Shaping a minibinder against prefoldin subunit 2

An isoleucine stands out from a largely polar stretch of helix in prefoldin subunit 2 from Nephilidae spiders, and three side chains of the starting binder converge on it. The binder is a 64-residue miniprotein with two helices and a short C-terminal strand. The structures and binding outcomes here are all predictions, with no measurements behind them.

Target sequence: MSEPTAQGKKFFQHSRQEIMKKFEKLRQSQRRLYADLANLEIQLQEHREVIRTLKSCNPSQKCFHSLSDILMGRNVQDMFPILLKEKDTLEKRLENLRKRIDEKSREVQDFQSTYNIRVISEQQT

Starting binder: MTNKEQIEIAKELMKLNREAFLAGMEKAGPGNIEARKRLKKDHSKINKALIDLIFELEKPEFVD

In silico complex, binder last:
Amino acid sequence: MSEPTAQGKKFFQHSRQEIMKKFEKLRQSQRRLYADLANLEIQLQEHREVIRTLKSCNPSQKCFHSLSDILMGRNVQDMFPILLKEKDTLEKRLENLRKRIDEKSREVQDFQSTYNIRVISEQQT
Amino acid sequence: MTNKEQIEIAKELMKLNREAFLAGMEKAGPGNIEARKRLKKDHSKINKALIDLIFELEKPEFVD
């Protein structure tokens, strides 16, 4: 690793700033994926609970469904196939998202190893 | 309190937020559209704030 000159000091600081900026973009992408995962897991759990609850309801009873920001008024019997299809879609999306998170985590770890970066979890002396 | 300890507390709060959301959704039931909508909004807001806090506490630096 070459030692910077006076102009190299400005170049060196810029280069480290560029590397850190790329790492922060990588971390932001990771942050987004974790937020997406949490939302998907909650939606999936909600579908499971609603499906369980509706199994004990009168099949002709009217219900309103606001999952996925769509308000639907349907009887219980008509809602089962809709909810089951939505649950299956959510499960597939969750599987794909977990794969993307694993890939992103490896990318972050590789970047950290390459450029000797750590995240501050404890105060540094 | 260290950043590591603060991060662990934030993670515990995320767990508690999830548990409160699930309990609230069960209590509200499928017919209470407004309560369920509010519970989702509140959970998402708190969850986002805690994720943002964790990432701020995990600030990166070069190892010298």
């Amino acid at each position: 690793m070459s030692e910077p000159t006076a102009q190299g000091k400005k170049f060196f600081q810029h280069s480290r700033q560029e590397i850190m900026k790329k790492f922060e973009k990588l971390r932001q992408s990771q942050r987004r994926l974790y937020a997406d995962l949490a939302n998907l897991e909650i939606q999936l759990q909600e579908h499971r609970e609603v499906i369980r609850t509706l199994k004990s309801c009168n099949p002709s009873q009217k219900c309103f469904h606001s999952l996925s920001d769509i308000l639907m008024g349907r009887n219980v019997q008509d809602m089962f196939p809709i909810l089951l299809k939505e649950k299956d879609t959510l499960e597939k999306r969750l599987e794909n998202l977990r794969k993307r998170i694993d890939e992103k985590s490896r990318e972050v770890q590789d970047f950290q190893s390459t450029y000797n970066i750590r995240v501050i979890s404890e105060q540094q002396t | 309190m260290t950043n590591k300890e603060q991060i662990e507390i934030a993670k515990e709060l995320m767990k508690l937020n999830r548990e409160a959301f699930l309990a609230g959704m069960e209590k509200a039931g499928p017919g209470n559209i407004e309560a369920r909508k509010r519970l989702k909004k509140d959970h998402s807001k708190i969850n986002k704030a805690l994720i943002d806090l964790i990432f701020e506490l995990e600030k990166p630096e070069f190892v010298d």

That isoleucine is target Ile42, met by binder Arg18, Phe21 and His43. Nearby, binder Arg36 and Lys40 form salt bridges with target Glu46. Farther along, the binder's second helix lies against target Arg27, Arg31 and Ala35, and its tail pairs backbone to backbone with the target's Asn116 to Ile120 segment. Every replacement is made in the binder and judged against the current lead, initially this starting design.

For Pro60→Met, predicted binding is essentially unchanged relative to the current lead. The proline, at the start of the binder's strand, rests on target Met20 and Phe23. Methionine keeps Phe23 and trades Met20 for Arg27, Ile117 and Val119. Either nonpolar side chain seems able to serve here, and the longer reach brings no clear gain, so proline stays.

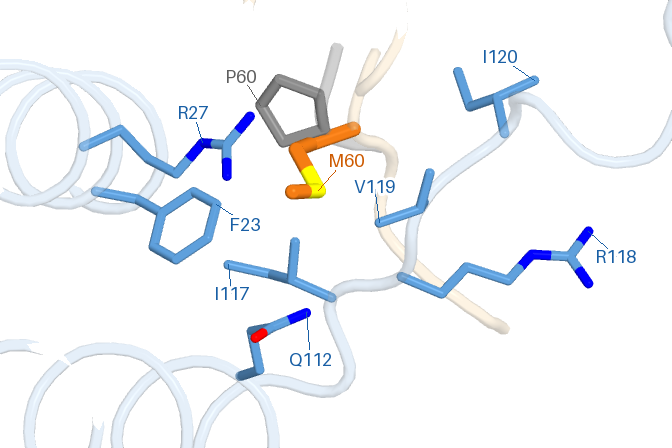
Pro60→Met near target Phe23, Arg27, Ile117 and Val119, with the old side chain in gray, the new one in orange and target residues in blue. Throughout, dashed lines are the polar contacts of just the one model drawn; only those that persist from model to model count as bonds in the text.

With Phe55→Val, Leu57→Val and Glu61→Leu, the binder is expected to hold the target far less avidly. In the lead, Phe55 lies against target Arg27 and Arg31, Leu57 has no steady partner, and Glu61 forms both a salt bridge and a backbone hydrogen bond with target Arg118. The variant cannot be placed reliably on the target. Losing a broad ring and a charge pair could each contribute, as could putting two valines, which are poor helix formers, into the second helix. The set is dropped.

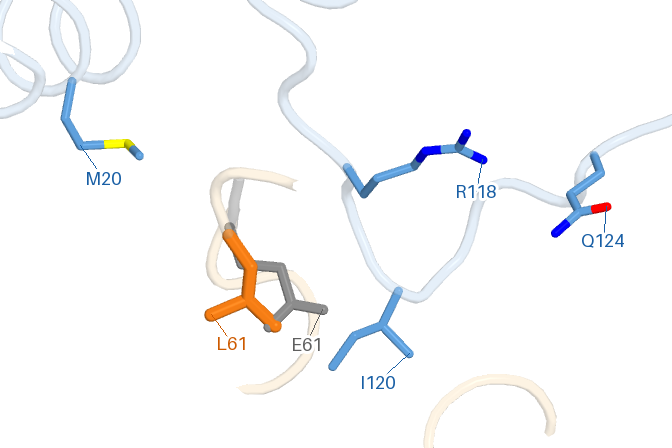
Glu61→Leu, with target Met20, Arg118 and Ile120.

As for Ile33→Tyr, Ile51→Met and Glu56→Asp, the binder ends up binding about as well as before in the prediction. Tyr33 gives up the isoleucine's contacts with target Phe64 and Ser66, and Met51 shifts from target Arg31 and Ala35 to Tyr34. Asp56 makes a salt bridge with target Arg31, which the glutamate only grazed. Gains and losses may cancel, or each may be small. The lead is unchanged.

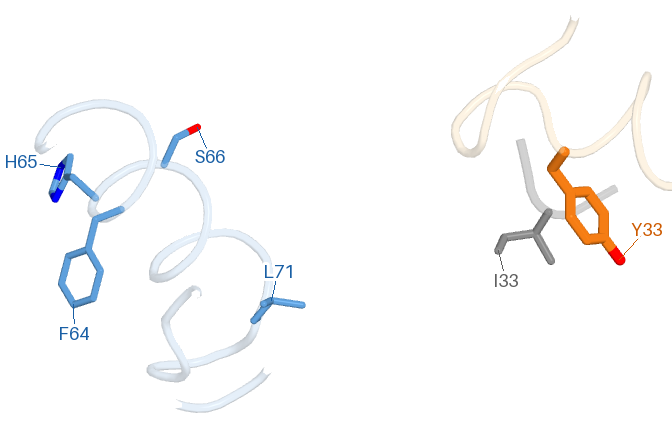
Ile33→Tyr beside target Phe64, His65 and Ser66.

The combination of Arg18→Lys, Met25→Phe and Glu58→Gln is predicted to enhance affinity. Lys18, in the first helix, leaves target Ile42 and only brushes Glu41. Phe25 keeps the methionine's contact with target Glu46 and extends to Glu49, plausibly lying across the carbon stems of both glutamates. Gln58 loses the salt bridge to target Arg27 but still hydrogen-bonds to it through the backbone and still touches Val119. Binder Arg36 also loses its bridge to target Glu46. The design thus advances with fewer charge pairs, though no single replacement can be credited. All three enter the current lead.

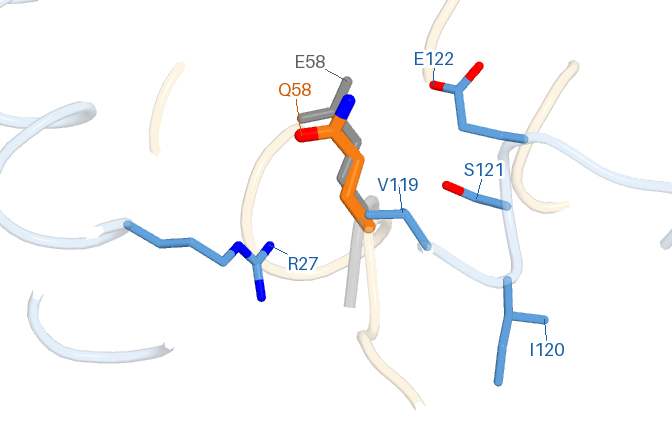
Glu58→Gln, with target Arg27, Val119 and Ile120.

In the variant carrying Phe55→Ala and Lys59→Ser, modelled recognition of the target is far poorer than in the current lead. There, Phe55 spreads over target Arg27, Gln30, Arg31 and Tyr34, while Lys59 pairs with target Ile120 through the backbone. The variant has no dependable bound arrangement. Serine can make the same backbone bond, whereas alanine cannot cover the ring's surface, so I suspect position 55, although the pair does not isolate it. Neither is kept.

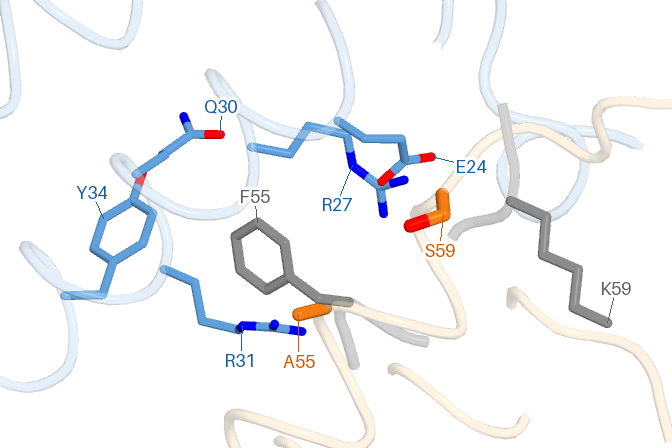
Phe55→Ala and Lys59→Ser, with the variant laid onto the earlier design's pose near target Arg27, Gln30, Arg31 and Tyr34.

For Pro30→Ile, predicted binding is improved relative to the current lead. This position is in the loop between the binder's helices, where proline reaches only target Thr53. Isoleucine adds Val50 and Leu54, and binder Arg36 regains its salt bridge and packing with target Glu46. The likely explanation is that a branched aliphatic side chain covers this small hydrophobic patch better than the proline ring does. Ile30 is carried forward.

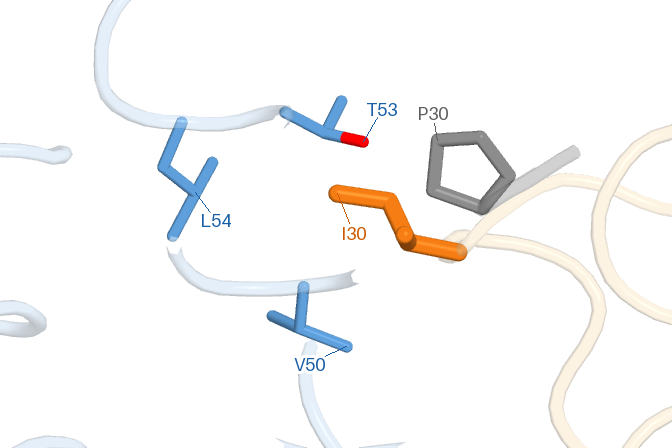
Pro30→Ile against target Val50, Thr53 and Leu54.

With Phe25→Thr and Asp64→Glu, the binder is expected to bind much as before. Threonine exchanges the ring's packing on target Glu46 and Glu49 for a hydrogen bond to Glu49. At the binder's C-terminus, the longer glutamate forms a salt bridge with target Arg16, which the aspartate hardly reaches in this lead. Polar contacts may be making up for lost packing, so the ring at 25 does not look indispensable. The lead stands.

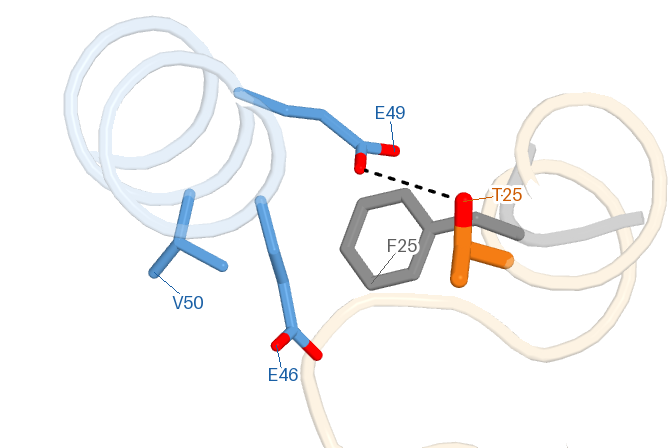
Phe25→Thr beside target Glu46, Glu49 and Val50.

As for Ile30→Val, computed binding comes out about level with the current lead. Valine, shorter by one carbon, holds target Val50 and Thr53 but falls short of Leu54. That suggests a compact branched side chain is enough, with the Leu54 contact adding little. Isoleucine remains.

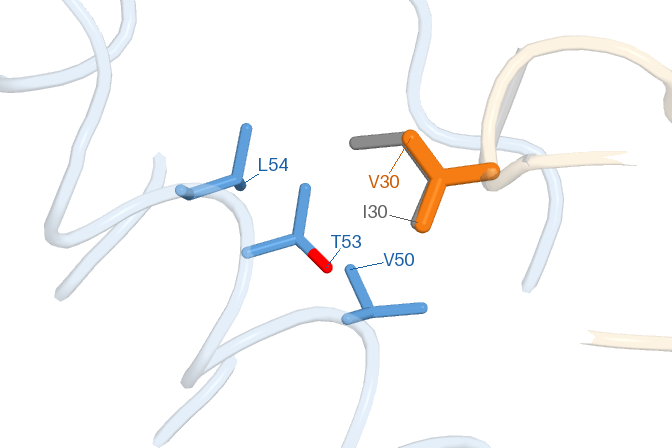
Ile30→Val, with target Val50, Thr53 and Leu54.

Together, Asn3→Arg, Phe62→Tyr and Asp64→Asn make a change predicted to reduce affinity. In the lead, Phe62 on the binder's strand nestles among target Arg16, Ile19, Met20 and Ile117. Tyrosine retains only Arg16, perhaps because its hydroxyl is poorly accommodated among the nonpolar groups. Meanwhile Arg3 loosens the asparagine's contact with target Ser121, and uncharged Asn64 loses its light touch on target Arg16. Position 62 shows the largest loss of contact, but the blame may be shared. None is retained.

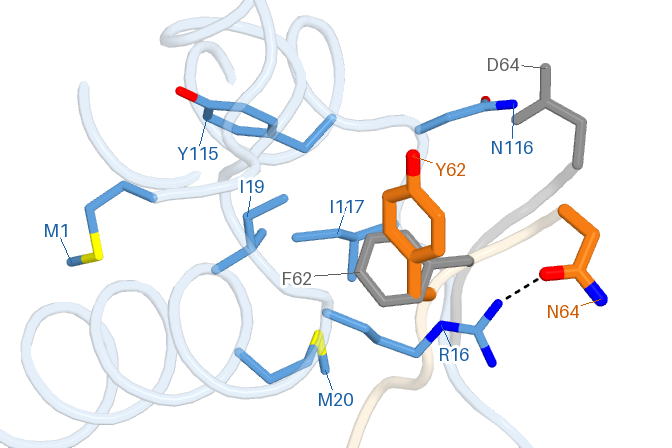
Phe62→Tyr and Asp64→Asn near target Arg16, Ile19, Met20 and Ile117.

In the Gln6→Ser and His43→Trp variant, predicted recognition is poorer than in the current lead. Position 6 makes no steady contact before or after. Tryptophan, on the second helix, keeps the histidine's contact with target Ile42 and adds Ala38 and Asn39, while binder Arg36 stops packing against target Glu46. The bulky indole may nudge the helix out of place, or serine may weaken the binder's first helix. The contacts do not settle it, and both are set aside.

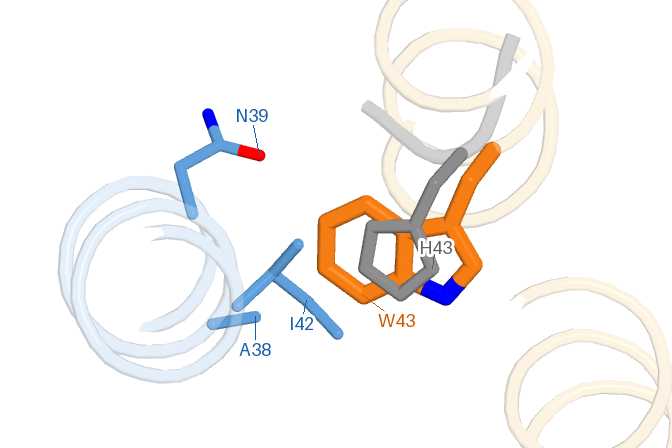
His43→Trp, with target Ala38, Asn39 and Ile42.

For Ile30→Tyr with Arg36→Lys, predicted binding is greatly weakened relative to the current lead. Tyrosine keeps target Thr53 but leaves Val50 and Leu54, reaching instead to the target's Cys63 and hydrogen-bonding to the backbone there and at Phe64. Lys36 bridges to target Glu49 in place of Glu46. Well down the second helix, binder Ile51 loses target Arg31 and Ala35, which suggests that the binder has shifted on its site. Either replacement could be responsible, and neither is kept.

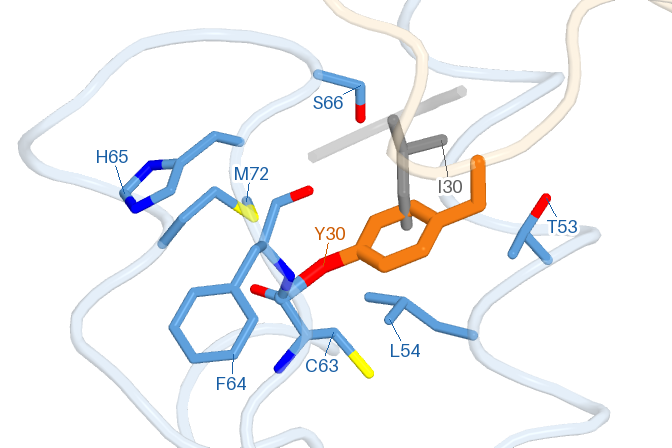
Ile30→Tyr near target Thr53, Leu54, Cys63 and Phe64.

With Asn47→Leu, Phe55→Leu and Leu57→Ala, the binder is expected to bind far less avidly, and no reliable complex emerges. In the lead, Asn47 only skims target Ala38, and Leu57 skims Ile120 and Ser121. Phe55 has much more to lose, and leucine, though hydrophobic, lacks its flat face for the target's arginine stems and Tyr34. Each design lacking that ring has fared badly so far, but always with other replacements present. The lead stays.

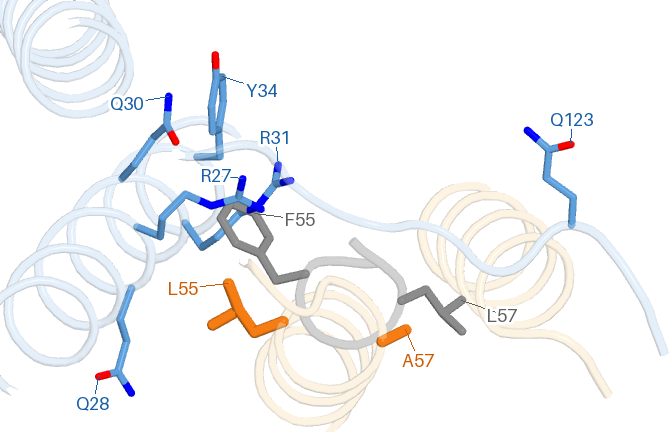
Phe55→Leu and Leu57→Ala, with target Arg27, Gln30, Arg31 and Tyr34.

As for Phe62→Arg and Asp64→Pro, the binder ends up with worse predicted binding. Neither new residue keeps a steady contact, so the cluster around target Ile19, Met20 and Ile117 goes unfilled. A positive charge is a poor chemical match there, especially beside target Arg16, and proline may distort the tail. Binder Val63 loses its backbone bond to target Asn116, Gln58 its bond to target Arg27, and Ile30 its contact with target Leu54. The pair is dropped.

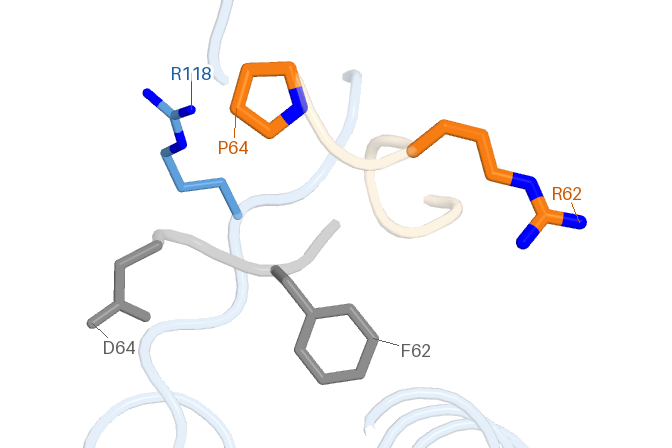
Phe62→Arg and Asp64→Pro, with the old binder laid onto the new pose and target Arg118 drawn.

On its own, Leu57→Glu is predicted to reduce affinity sharply. The leucine, at the end of the second helix, has only glancing contact with target Ile120 and Ser121, and glutamate gains a backbone hydrogen bond to target Glu122. Binder Ile7, Lys18 and Phe21 pick up contacts with target Tyr34, Gln45 and Glu46 respectively, while Arg36 loses its packing on that glutamate. These changes do not explain so large a fall. Leucine may help brace the binder where the helix leads into the tail, and it is retained.

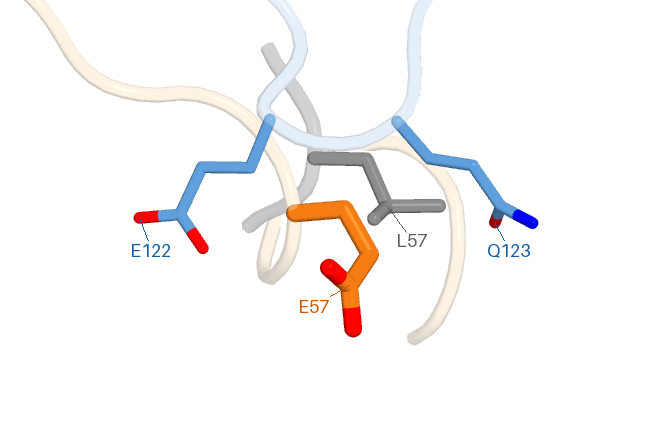
Leu57→Glu beside target Glu122 and Gln123.

In the variant with Leu57→Gln, Phe62→Leu and Asp64→Gln, computed recognition is far poorer than in the current lead. Gln57 and Gln64 remain at the fringe, near target Ile120 to Glu122 and Arg16 respectively. Leu62 preserves most of the ring's contacts, exchanging target Ile19 for Tyr115, and binder Arg36 again loses packing on target Glu46. Since replacing Leu57 alone was so costly, a polar residue there is a reasonable suspect, which leaves leucine at 62 hard to judge. Nothing is carried forward.

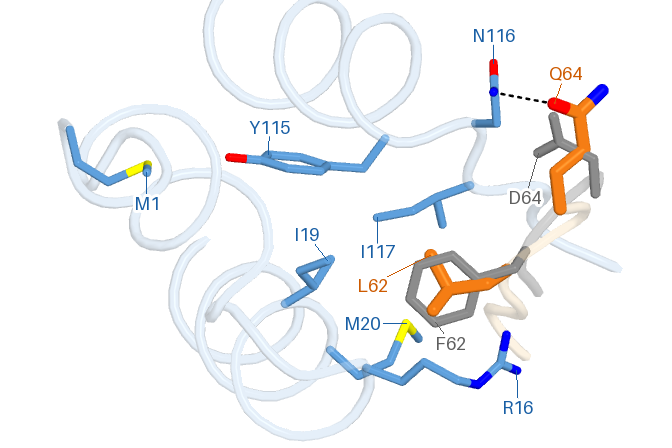
Phe62→Leu and Asp64→Gln, with target Arg16, Ile19, Met20, Tyr115 and Ile117.

For Leu22→His, predicted binding is weakened relative to the current lead. From the first helix, leucine lies against target Gln45. Histidine hydrogen-bonds to that residue instead, and binder Arg36 loses its packing on target Glu46. An exposed hydrogen bond competes with water and probably fails to repay the lost nonpolar contact. Leucine stays.

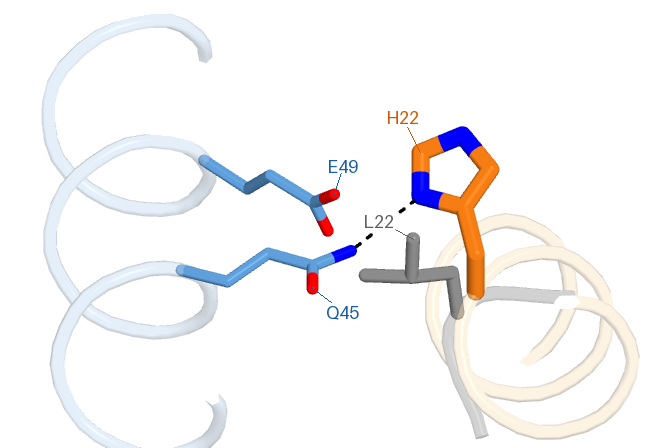
Leu22→His near target Gln45 and Glu49.

With Phe21→Ala and His43→Phe, the binder is expected to bind more avidly. Both positions still touch target Ile42, and Phe43 adds Ala38 without reaching Asn39 as tryptophan did. Binder Leu22 and Phe25 now close in on that isoleucine too, and Arg36 gains a salt bridge to target Glu49, although Phe25 loses Glu49 and Ile30 loses target Val50. Shrinking position 21 may make room for the ring at 43 and let the neighbors settle, but the two are not tested separately. Both are kept.

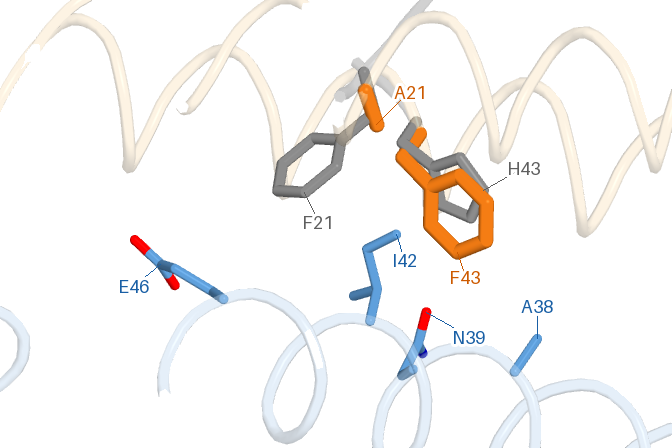
His43→Phe and Phe21→Ala, with target Ala38, Asn39, Ile42 and Glu46.

This design is the best of the run, with a confidently modelled interface and predicted binding far better than at the start. It carries Arg18→Lys, Phe21→Ala, Met25→Phe, Pro30→Ile, His43→Phe and Glu58→Gln.

Final binder: MTNKEQIEIAKELMKLNKEAALAGFEKAGIGNIEARKRLKKDFSKINKALIDLIFELQKPEFVD

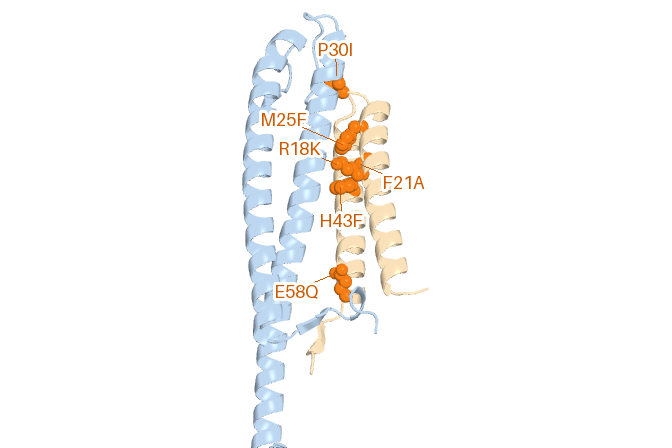
The whole final complex, with the target in pale blue, the binder in pale orange and side chains that differ from the start as orange spheres.

The predictions favor a nonpolar collar around target Ile42, supplied by alanine at binder position 21, leucine at 22 and phenylalanines at 25 and 43, together with isoleucine or valine at 30 for the patch around target Thr53. They also favor keeping Phe55 across target Arg27, Arg31 and Tyr34, and Phe62 against target Ile19, Met20 and Ile117, though the evidence for both comes from combined replacements. Leu57 is worth preserving despite its scant contact. The favored design keeps its tail paired with the target's strand and matches charges, with binder Arg36 and Lys40 facing target Glu46, Asp52 facing target Arg31 and Glu61 facing target Arg118.

The predictions argue most directly against histidine at 22 and glutamate at 57, and more tentatively against smaller residues at 55, polar groups at 62, tyrosine at 30 and tryptophan at 43. Across these models, a new hydrogen bond or salt bridge is a poor guide to progress, and well-fitted nonpolar packing is the better bet.